A binder for this site has to satisfy a surface that changes character over a short distance. Acidic side chains sit close to basic ones, greasy patches lie between them, and the chain end adds a polar edge. The target is a WGR domain-containing protein from Fructobacillus, and the binder is a nanobody. All structures and binding outcomes here are computed, not measured.

Target sequence: MANEADIRAIVQTIEPLFKKLHNTLYEIILVDIEKKQTINVFFEWGRIGHATISRQVKAVSYRSEQEKASFLKALKAKTPLPISWQ

Starting nanobody sequence: QVQLVESGGGLVQPGGSLRLSCAASGSISSIYATGWYRQAPGEQRESVASMTGDGDIKYADSVKGRFTISRDNAKNTVALQMNSLKPEDTAVYYCHAMLERGDFYFRYWGQGTQVTVSS

Structure prediction before any mutation:
């Protein structure tokens, strides 16, 4: 339930940033801040071989490793973008 | 503008150790996150070890207990101590740093350093 609203917010926030420019890679980057039990979600883009630019699009709290895994699975189901942990 | 340069790669026998170093030119005082990725031929890159600016550390399960990430702010360096190396650790290792600039974050990558674990 909480994951569904968070997933929708992530997808909706990314949409206006996803310009689909030529020779540009787009990716979702997850940063797990374990001491805060929070995943900071970034949308990252950049030309191949150059520094990349990103914006944080959501911070998602979790209470267990199971919730973290469930969030990742749900996010993968709702976006074709590559997803990587930091 | 930041440039990252890796060093310390090489050929080592299984069970050996290597220490990778990543030197940054420019200021990294606003660092949000830094770490090491690796990529073997025919595989996707994977995060090996990462550290946030306030010191939260994460490791890939495959390297826990064998690898240690550390940072020396005075020297502008990030290091990866790799112990008990296995052939499956063979890859090009990349350091990276993610810096906060207003509402945006910029991630810089090193050129990579080859680590080969083979008898």
């Amino acid at each position: 339930m909480a994951n569904e609203a968070d997933i929708r917010a992530i997808v909706q926030t990314i949409e206006p940033l996803f310009k689909k420019l030529h020779n540009t890679l787009y990716e979702i980057i997850l940063v797990d801040i374990e001491k805060k039990q929070t995943i900071n979600v970034f949308f990252e883009w950049g030309r191949i071989g150059h520094a990349t630019i990103s914006r944080q699009v959501k911070a998602v709290s979790y209470r267990s490793e199971q919730e973290k895994a469930s969030f990742l699975k749900a996010l993968k189901a709702k976006t074709p973008l590559p997803i990587s942990w930091q | 503008q930041v440039q990252l340069v890796e060093s310390g790669g090489g050929l080592v026998q299984p069970g050996g150790s290597l220490r990778l170093s990543c030197a940054a030119s420019g200021s990294i005082s606003s660092i949000y996150a830094t770490g090491w990725y690796r990529q073997a031929p025919g595989e996707q890159r994977e995060s090996v070890a990462s550290m946030t600016g306030d010191g939260d550390i994460k490791y890939a399960d495959s390297v826990k207990g064998r690898f240690t990430i550390s940072r020396d702010n005075a020297k502008n360096t990030v290091a990866l101590q790799m112990n008990s190396l296995k052939p499956e650790d063979t890859a090009v290792y990349y350091c990276h740093a993610m810096l906060e600039r207003g509402d945006f974050y910029f991630r810089y990558w090193g050129q990579g350093t080859q680590v080969t674990v083979s008898s």

Residue numbers simply count along each chain as shown, so the nanobody's do not follow an antibody numbering scheme.

On the target, E27, D32, E34 and E44 carry negative charge, while K35 and R55 carry positive charge. V31, F42 and I53 offer greasy surface, N40 and T52 can hydrogen-bond, and Q86 ends the chain. A good binder must put the right kind of side chain opposite each of these. The steps below try mutations on the running best, which at first is the starting nanobody.

The first step changes a CDR3 residue of the binder, R107I. Here R107I is predicted to lower binding, and by a large margin. In the running best, the binder's R107 forms a salt bridge with the target's E44, hydrogen-bonds to Q86, and pairs with T52 backbone to backbone. With isoleucine, the model finds no placement of the binder it can trust. A likely reason is that isoleucine has no charge to offer E44 and no polar group for Q86. The running best stays as it was.

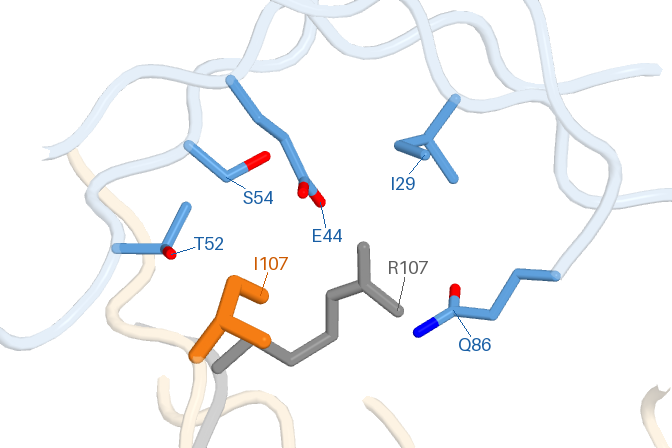
Close-up of R107I, with the old side chain in gray, the new one in orange and the target's I29, E44, T52, S54 and Q86 in blue. Only one of the repeated predictions is pictured each time, with dashes for its possible hydrogen bonds; the text follows the consensus of the predictions, so the two can differ.

The next step combines two CDR2 mutations and two CDR3 mutations, D54N/D56E/Y105F/R107V. The D54N/D56E/Y105F/R107V form of the binder is predicted to grip the target far less tightly. Before the change, D54 forms a salt bridge with the target's K35 and also hydrogen-bonds to it through its own backbone. D56 packs against I33 and K35 and hydrogen-bonds to the backbone of E34 and K35. Y105 packs on F42 and pairs with S54 backbone to backbone, and R107 holds E44, T52 and Q86. None of these contacts can be read with confidence afterward. R107V again removes the positive charge near E44, which may contribute, but the four mutations cannot be separated here. The running best is unchanged.

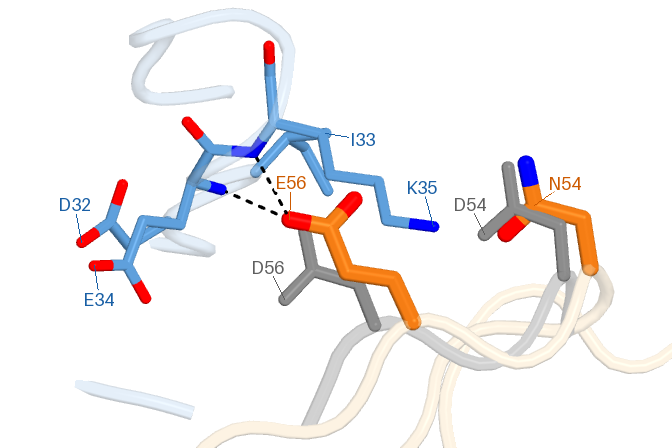
Close-up of D56E and D54N, with the target's D32, I33, E34 and K35.

The third step is a single CDR2 mutation, K58E. The short version for K58E: likely much worse binding. The binder's K58 packs on the target's D32 and forms salt bridges with D32 and E34, though it also sits near the like-charged K68. Glutamate reverses the charge, and the model no longer settles on a reliable pose. The probable cause is repulsion, since a negative side chain now faces two acidic residues. Any relief near K68 does not appear to make up for that. The mutation is set aside.

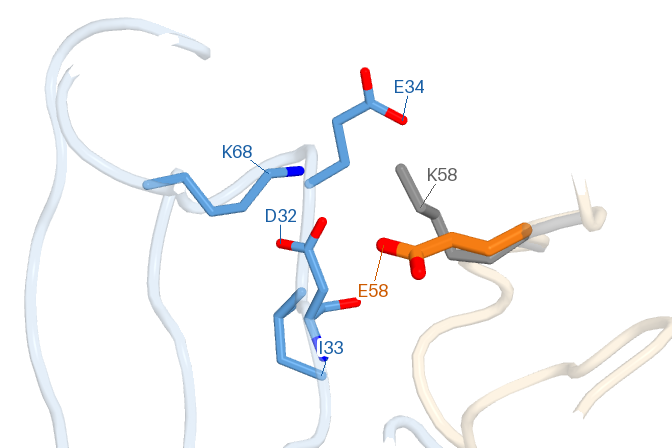
Close-up of K58E, with the variant laid onto the earlier design's pose and the target's D32, I33, E34 and K68.

Next come two CDR1 mutations and two CDR2 mutations together, Y32A/A33P/S50A/D54I. With Y32A/A33P/S50A/D54I, the predicted hold of the binder on the target loosens greatly. In the running best, Y32 packs on the target's V31 and F42 and hydrogen-bonds to N40. A33 packs on Q86, S50 hydrogen-bonds to the backbone of Q86, and D54 engages K35. The variant gives no dependable pose in which to look for replacements. Y32A gives up an aromatic ring and D54I a negative charge, so several losses may add up, but the step does not show which matters most. The running best stays in place.

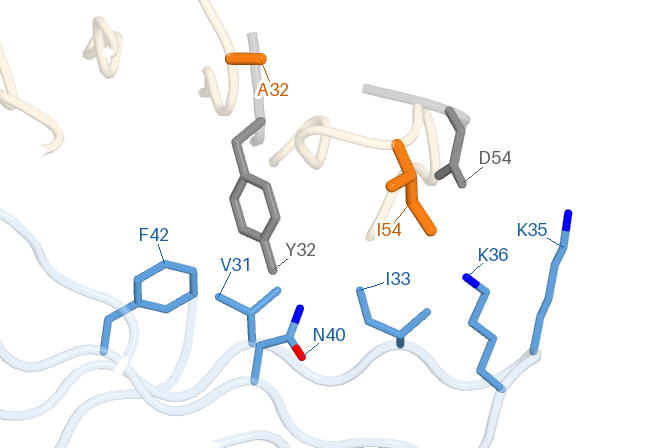
Close-up of Y32A and D54I, with the target's V31, I33, K35, K36, N40 and F42.

The fifth step changes one residue in CDR3, H96W. In the H96W variant, modelled recognition of the target is better. The binder's H96 both packs on and hydrogen-bonds to the target's Q86, while W96 only packs on it. Other contacts disappear too: Y37 and S47 lose their hydrogen bonds to the backbones of W85 and Q86, and D56 loses its bond to the backbone of E34. The larger aromatic surface of tryptophan may suit Q86, but a contact list with so many losses does not really explain the gain. H96W is carried forward, and the running best now has W96.

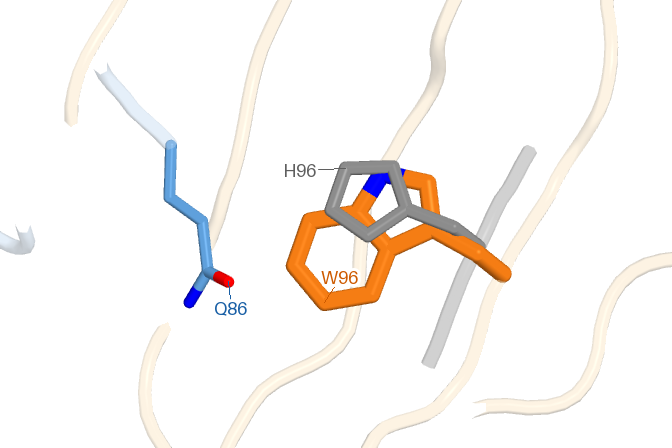
Close-up of H96W, with the target's Q86.

Another single CDR3 mutation follows, Y105D. By the model's reckoning, the Y105D variant is a far weaker binder than the running best. The binder's Y105 lays its ring on the target's F42 and also pairs with S54 backbone to backbone. Aspartate leaves the model without a confident pose. The likely problem is that a small, charged side chain cannot replace an aromatic one against F42. The running best keeps Y105.

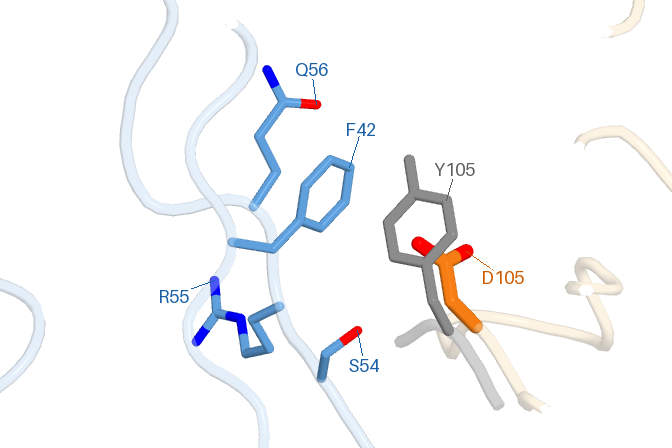
Close-up of Y105D, with the variant laid onto the earlier design's pose and the target's F42, S54, R55 and Q56.

Four CDR3 mutations are then made at once, M98G/D103E/F104A/Y108W. Here M98G/D103E/F104A/Y108W is predicted to lower binding by a wide margin. Beforehand, M98 packs on the target's F42, F104 packs on W45, I53 and R55, and Y108 packs on A51. D103 is only lightly in touch with S54 and R55. The variant's pose is too uncertain to show what remains. M98G and F104A both strip away greasy side chains that cover the target, a plausible source of the loss, though their shares cannot be told apart. None of the four is kept.

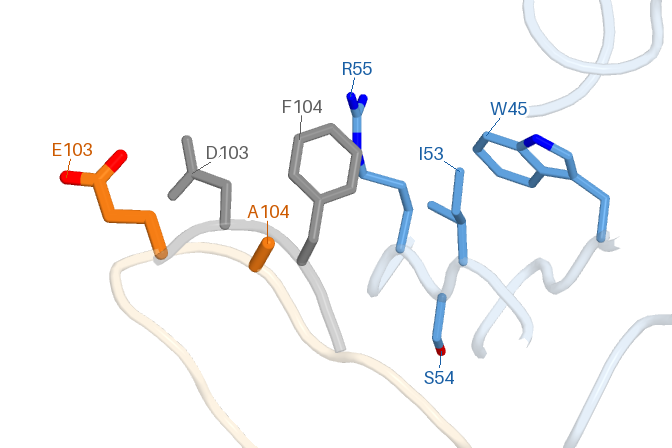
Close-up of F104A and D103E, with the target's W45, I53, S54 and R55.

The next step is a CDR1 mutation, A33S. The A33S form of the binder is predicted to grip the target more tightly. In the running best, A33 has only a slight contact with the target's Q86, whereas S33 hydrogen-bonds to it. D56 stops packing on K35 in the same model. The new hydrogen bond is a reasonable explanation, because serine brings a hydroxyl group to a polar neighbor where alanine has none. A33S joins H96W in the running best.

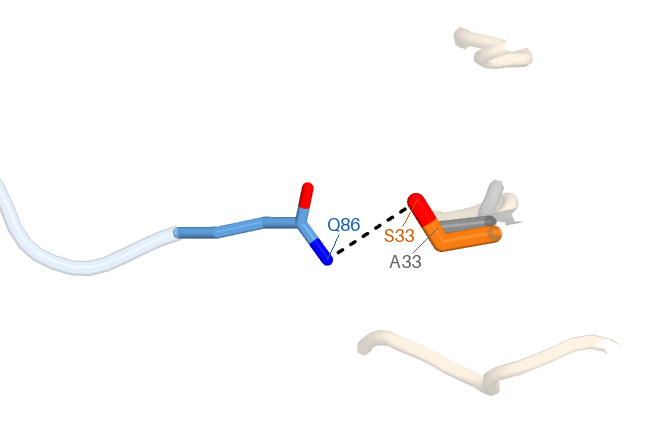
Close-up of A33S, with the target's Q86.

Four mutations spread over the three loops come next, S33I/S50K/Y105S/R107T. The short version for S33I/S50K/Y105S/R107T: likely much worse binding. S33 starts with its hydrogen bond to the target's Q86, and S50 is only loosely in touch with the same residue. Y105 packs on F42, and R107 holds E44, T52 and Q86. No trustworthy pose survives the change. Losing the arginine's charge beside E44 and the tyrosine's ring over F42 would each be expected to hurt, but the step does not divide the blame. The running best is not altered.

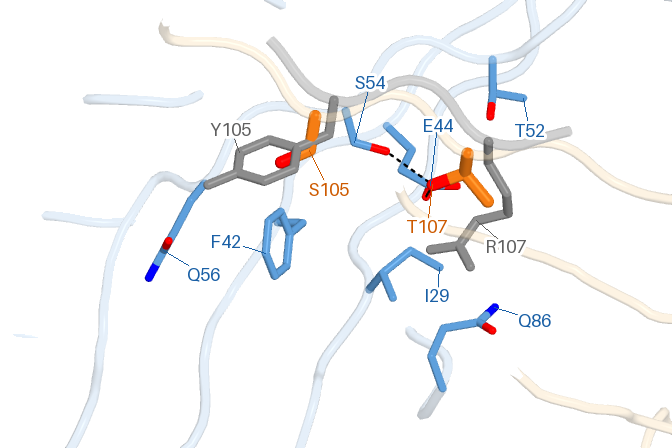
Close-up of R107T and Y105S, with the target's I29, F42, E44, T52, S54, Q56 and Q86.

The following step joins one CDR1 mutation to three in CDR3, S30G/E100P/F104Y/F106V. With S30G/E100P/F104Y/F106V, the predicted hold of the binder on the target tightens. Positions 30 and 100 have no lasting contact with the target before or after. Y104 still packs on I53 and R55 but no longer on W45, and V106 makes only light contact with A51 and T52, where F106 packed on I53. Elsewhere, D54 gains a salt bridge with K35, Y105 now packs on S54 as well as F42, and W109 gains a hydrogen bond to T52. These gains may outweigh the smaller contacts at 104 and 106, but no single mutation can be given the credit. All four are carried forward.

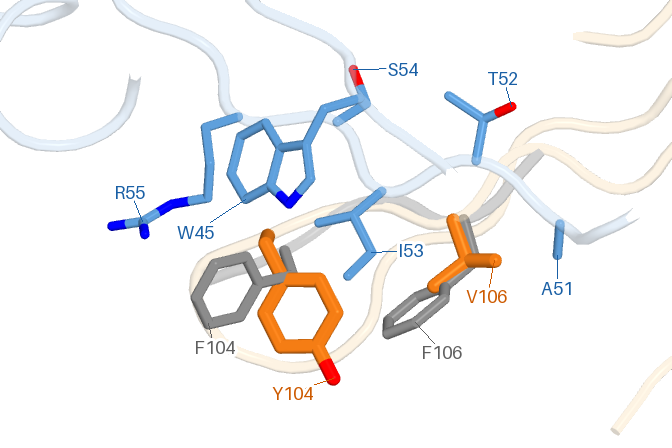
Close-up of F104Y and F106V, with the target's W45, A51, T52, I53, S54 and R55.

A single CDR3 mutation comes next, V106I. In the V106I variant, modelled recognition of the target is intact, with no clear change either way. I106 packs on the target's I53, which V106 does not, and Y37 now packs on Q86. The two side chains are both greasy and close in size, which may be why the swap matters so little. The running best keeps V106.

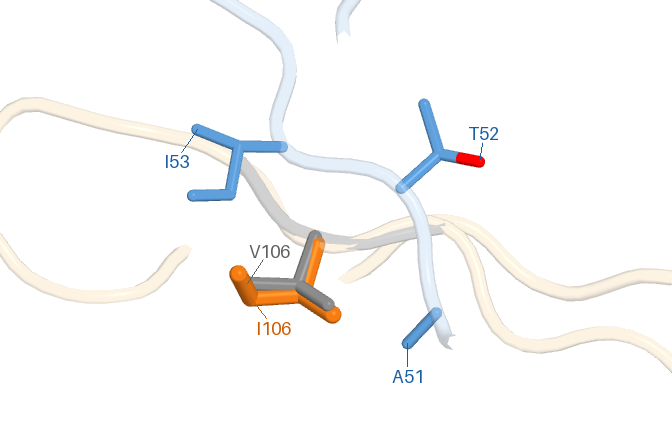
Close-up of V106I, with the target's A51, T52 and I53.

The next mutation is also in CDR3, D103E. By the model's reckoning, the D103E variant is about as good a binder as the running best. Aspartate and glutamate alike have only a faint contact with the target's R55, although Y104 gains a hydrogen bond to R55. Since the charge is the same and the contact so light, little change is unsurprising. D103 stays.

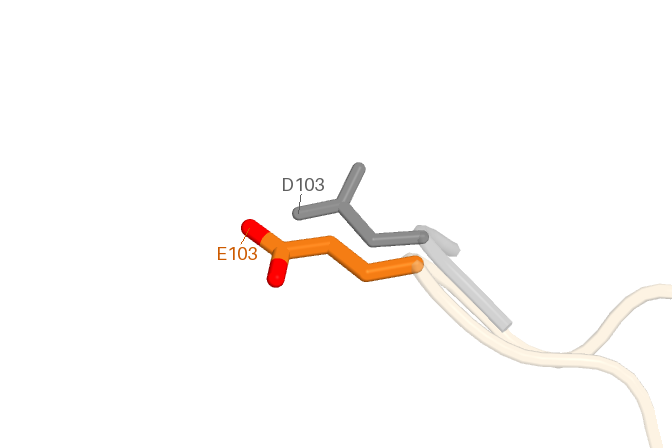
Close-up of D103E, with no target residue close enough to be drawn.

The step after that returns to a CDR3 tyrosine, Y105F. Here Y105F is predicted to keep binding about steady. F105 packs on the target's F42 and S54 just as Y105 does, and the backbone pairing with S54 remains. Phenylalanine differs only in lacking the hydroxyl, so the ring, not that polar group, probably does the work. The running best retains Y105.

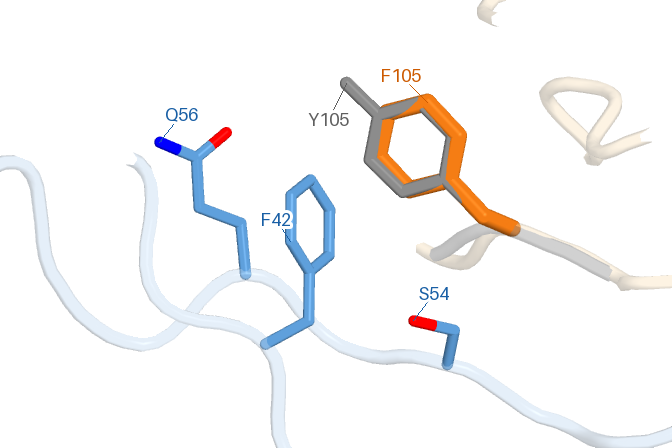
Close-up of Y105F, with the target's F42, S54 and Q56.

Now one mutation in CDR1, one in CDR2 and two in CDR3 are combined, Y32N/S50G/D103E/V106L. The Y32N/S50G/D103E/V106L form of the binder is predicted to grip the target less tightly. Y32 had packed on V31 and F42 and hydrogen-bonded to N40, but N32 keeps no lasting contact. G50 loses the slight touch on Q86, S33 loses its hydrogen bond there, and D54 loses its salt bridge with K35. L106 does pack on I53, and S47 packs on Q86. Losing the aromatic ring at 32 is a likely contributor, while D103E made no clear difference alone. The running best stays the same.

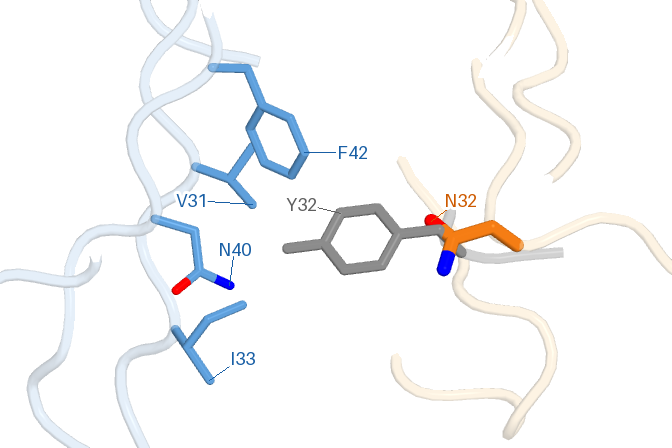
Close-up of Y32N, with the target's V31, I33, N40 and F42.

Position 103 changes again, this time by D103L. The short version for D103L: likely no real change in binding. Leucine, like aspartate, only grazes the target's R55. Even trading a charged side chain for a greasy one has little predicted effect, probably because the contact is so slight. D103 remains in the running best.

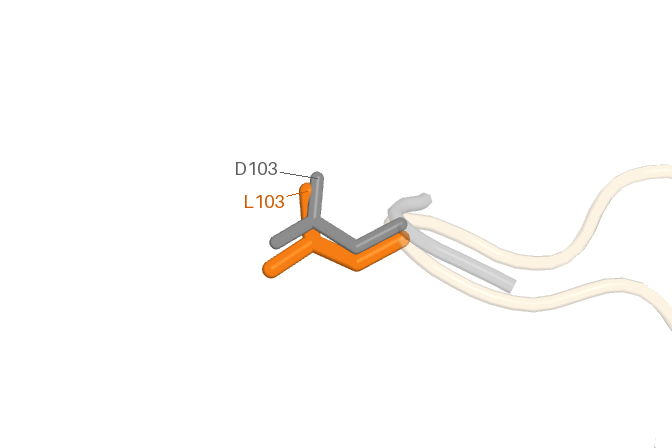
Close-up of D103L, with no target residue close enough to be drawn.

The next CDR3 mutation is Y104R. With Y104R, the predicted hold of the binder on the target is essentially unchanged. R104 still packs on the target's I53 and R55, but it brings a positive charge near R55, and D54 loses its salt bridge with K35. The packing that survives may offset these costs. Y104 is kept.

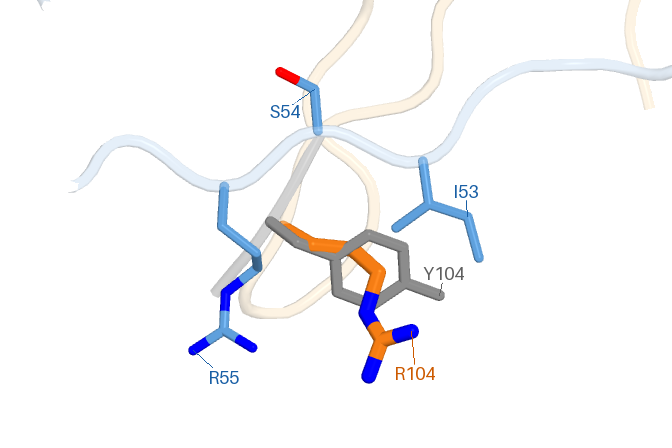
Close-up of Y104R, with the target's I53, S54 and R55.

The overall best is therefore the design that combines H96W, A33S and S30G/E100P/F104Y/F106V. It is predicted to bind far better than the starting nanobody, and its modelled interface is confident.

Final nanobody sequence: QVQLVESGGGLVQPGGSLRLSCAASGSISGIYSTGWYRQAPGEQRESVASMTGDGDIKYADSVKGRFTISRDNAKNTVALQMNSLKPEDTAVYYCWAMLPRGDYYVRYWGQGTQVTVSS

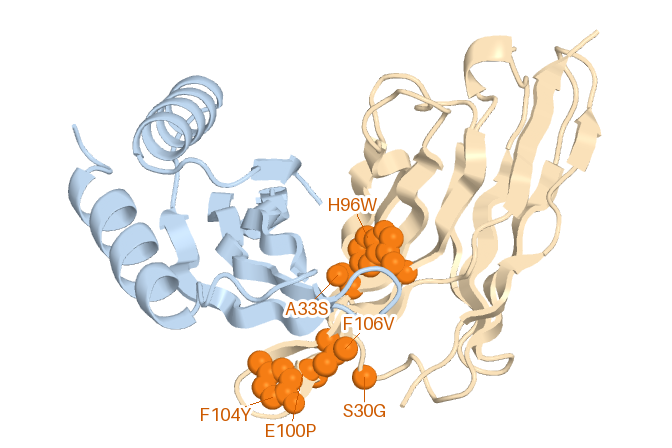
The whole final complex, with the target in pale blue, the binder in pale orange and the side chains that differ from the start as orange spheres.

What this target wants, as far as the predictions go, is a binder that matches its charges and covers its greasy surface. The clearest demand is at binder position 107, where they favor arginine, facing E44, T52 and Q86. Isoleucine alone is very costly there, and valine and threonine appear only in combinations that fail badly. At position 58, a positive lysine suits D32 and E34, and a negative side chain should be avoided.

Position 105 calls for an aromatic ring over F42. Tyrosine and phenylalanine serve about equally well, while aspartate does not. Tyrosine at 32 also looks valuable for its contacts with V31, F42 and N40, but its replacements were tried only alongside other mutations. The same caution applies to M98 on F42 and Y108 on A51.

Near Q86, the predictions favor tryptophan at 96 and serine at 33, each supported by a mutation tested alone. At 104, tyrosine and arginine perform alike, so a side chain that reaches I53 and R55 seems to matter more than its exact type. An aspartate at 54 can pair with K35, yet losing that salt bridge in Y104R brings no clear penalty, so it looks helpful at most.

Other positions are more forgiving. Position 103 accepts aspartate, glutamate or leucine, and 106 accepts valine or isoleucine. The predictions therefore favor protecting 107, 58 and 105 first, and exploring where contact with the target is light.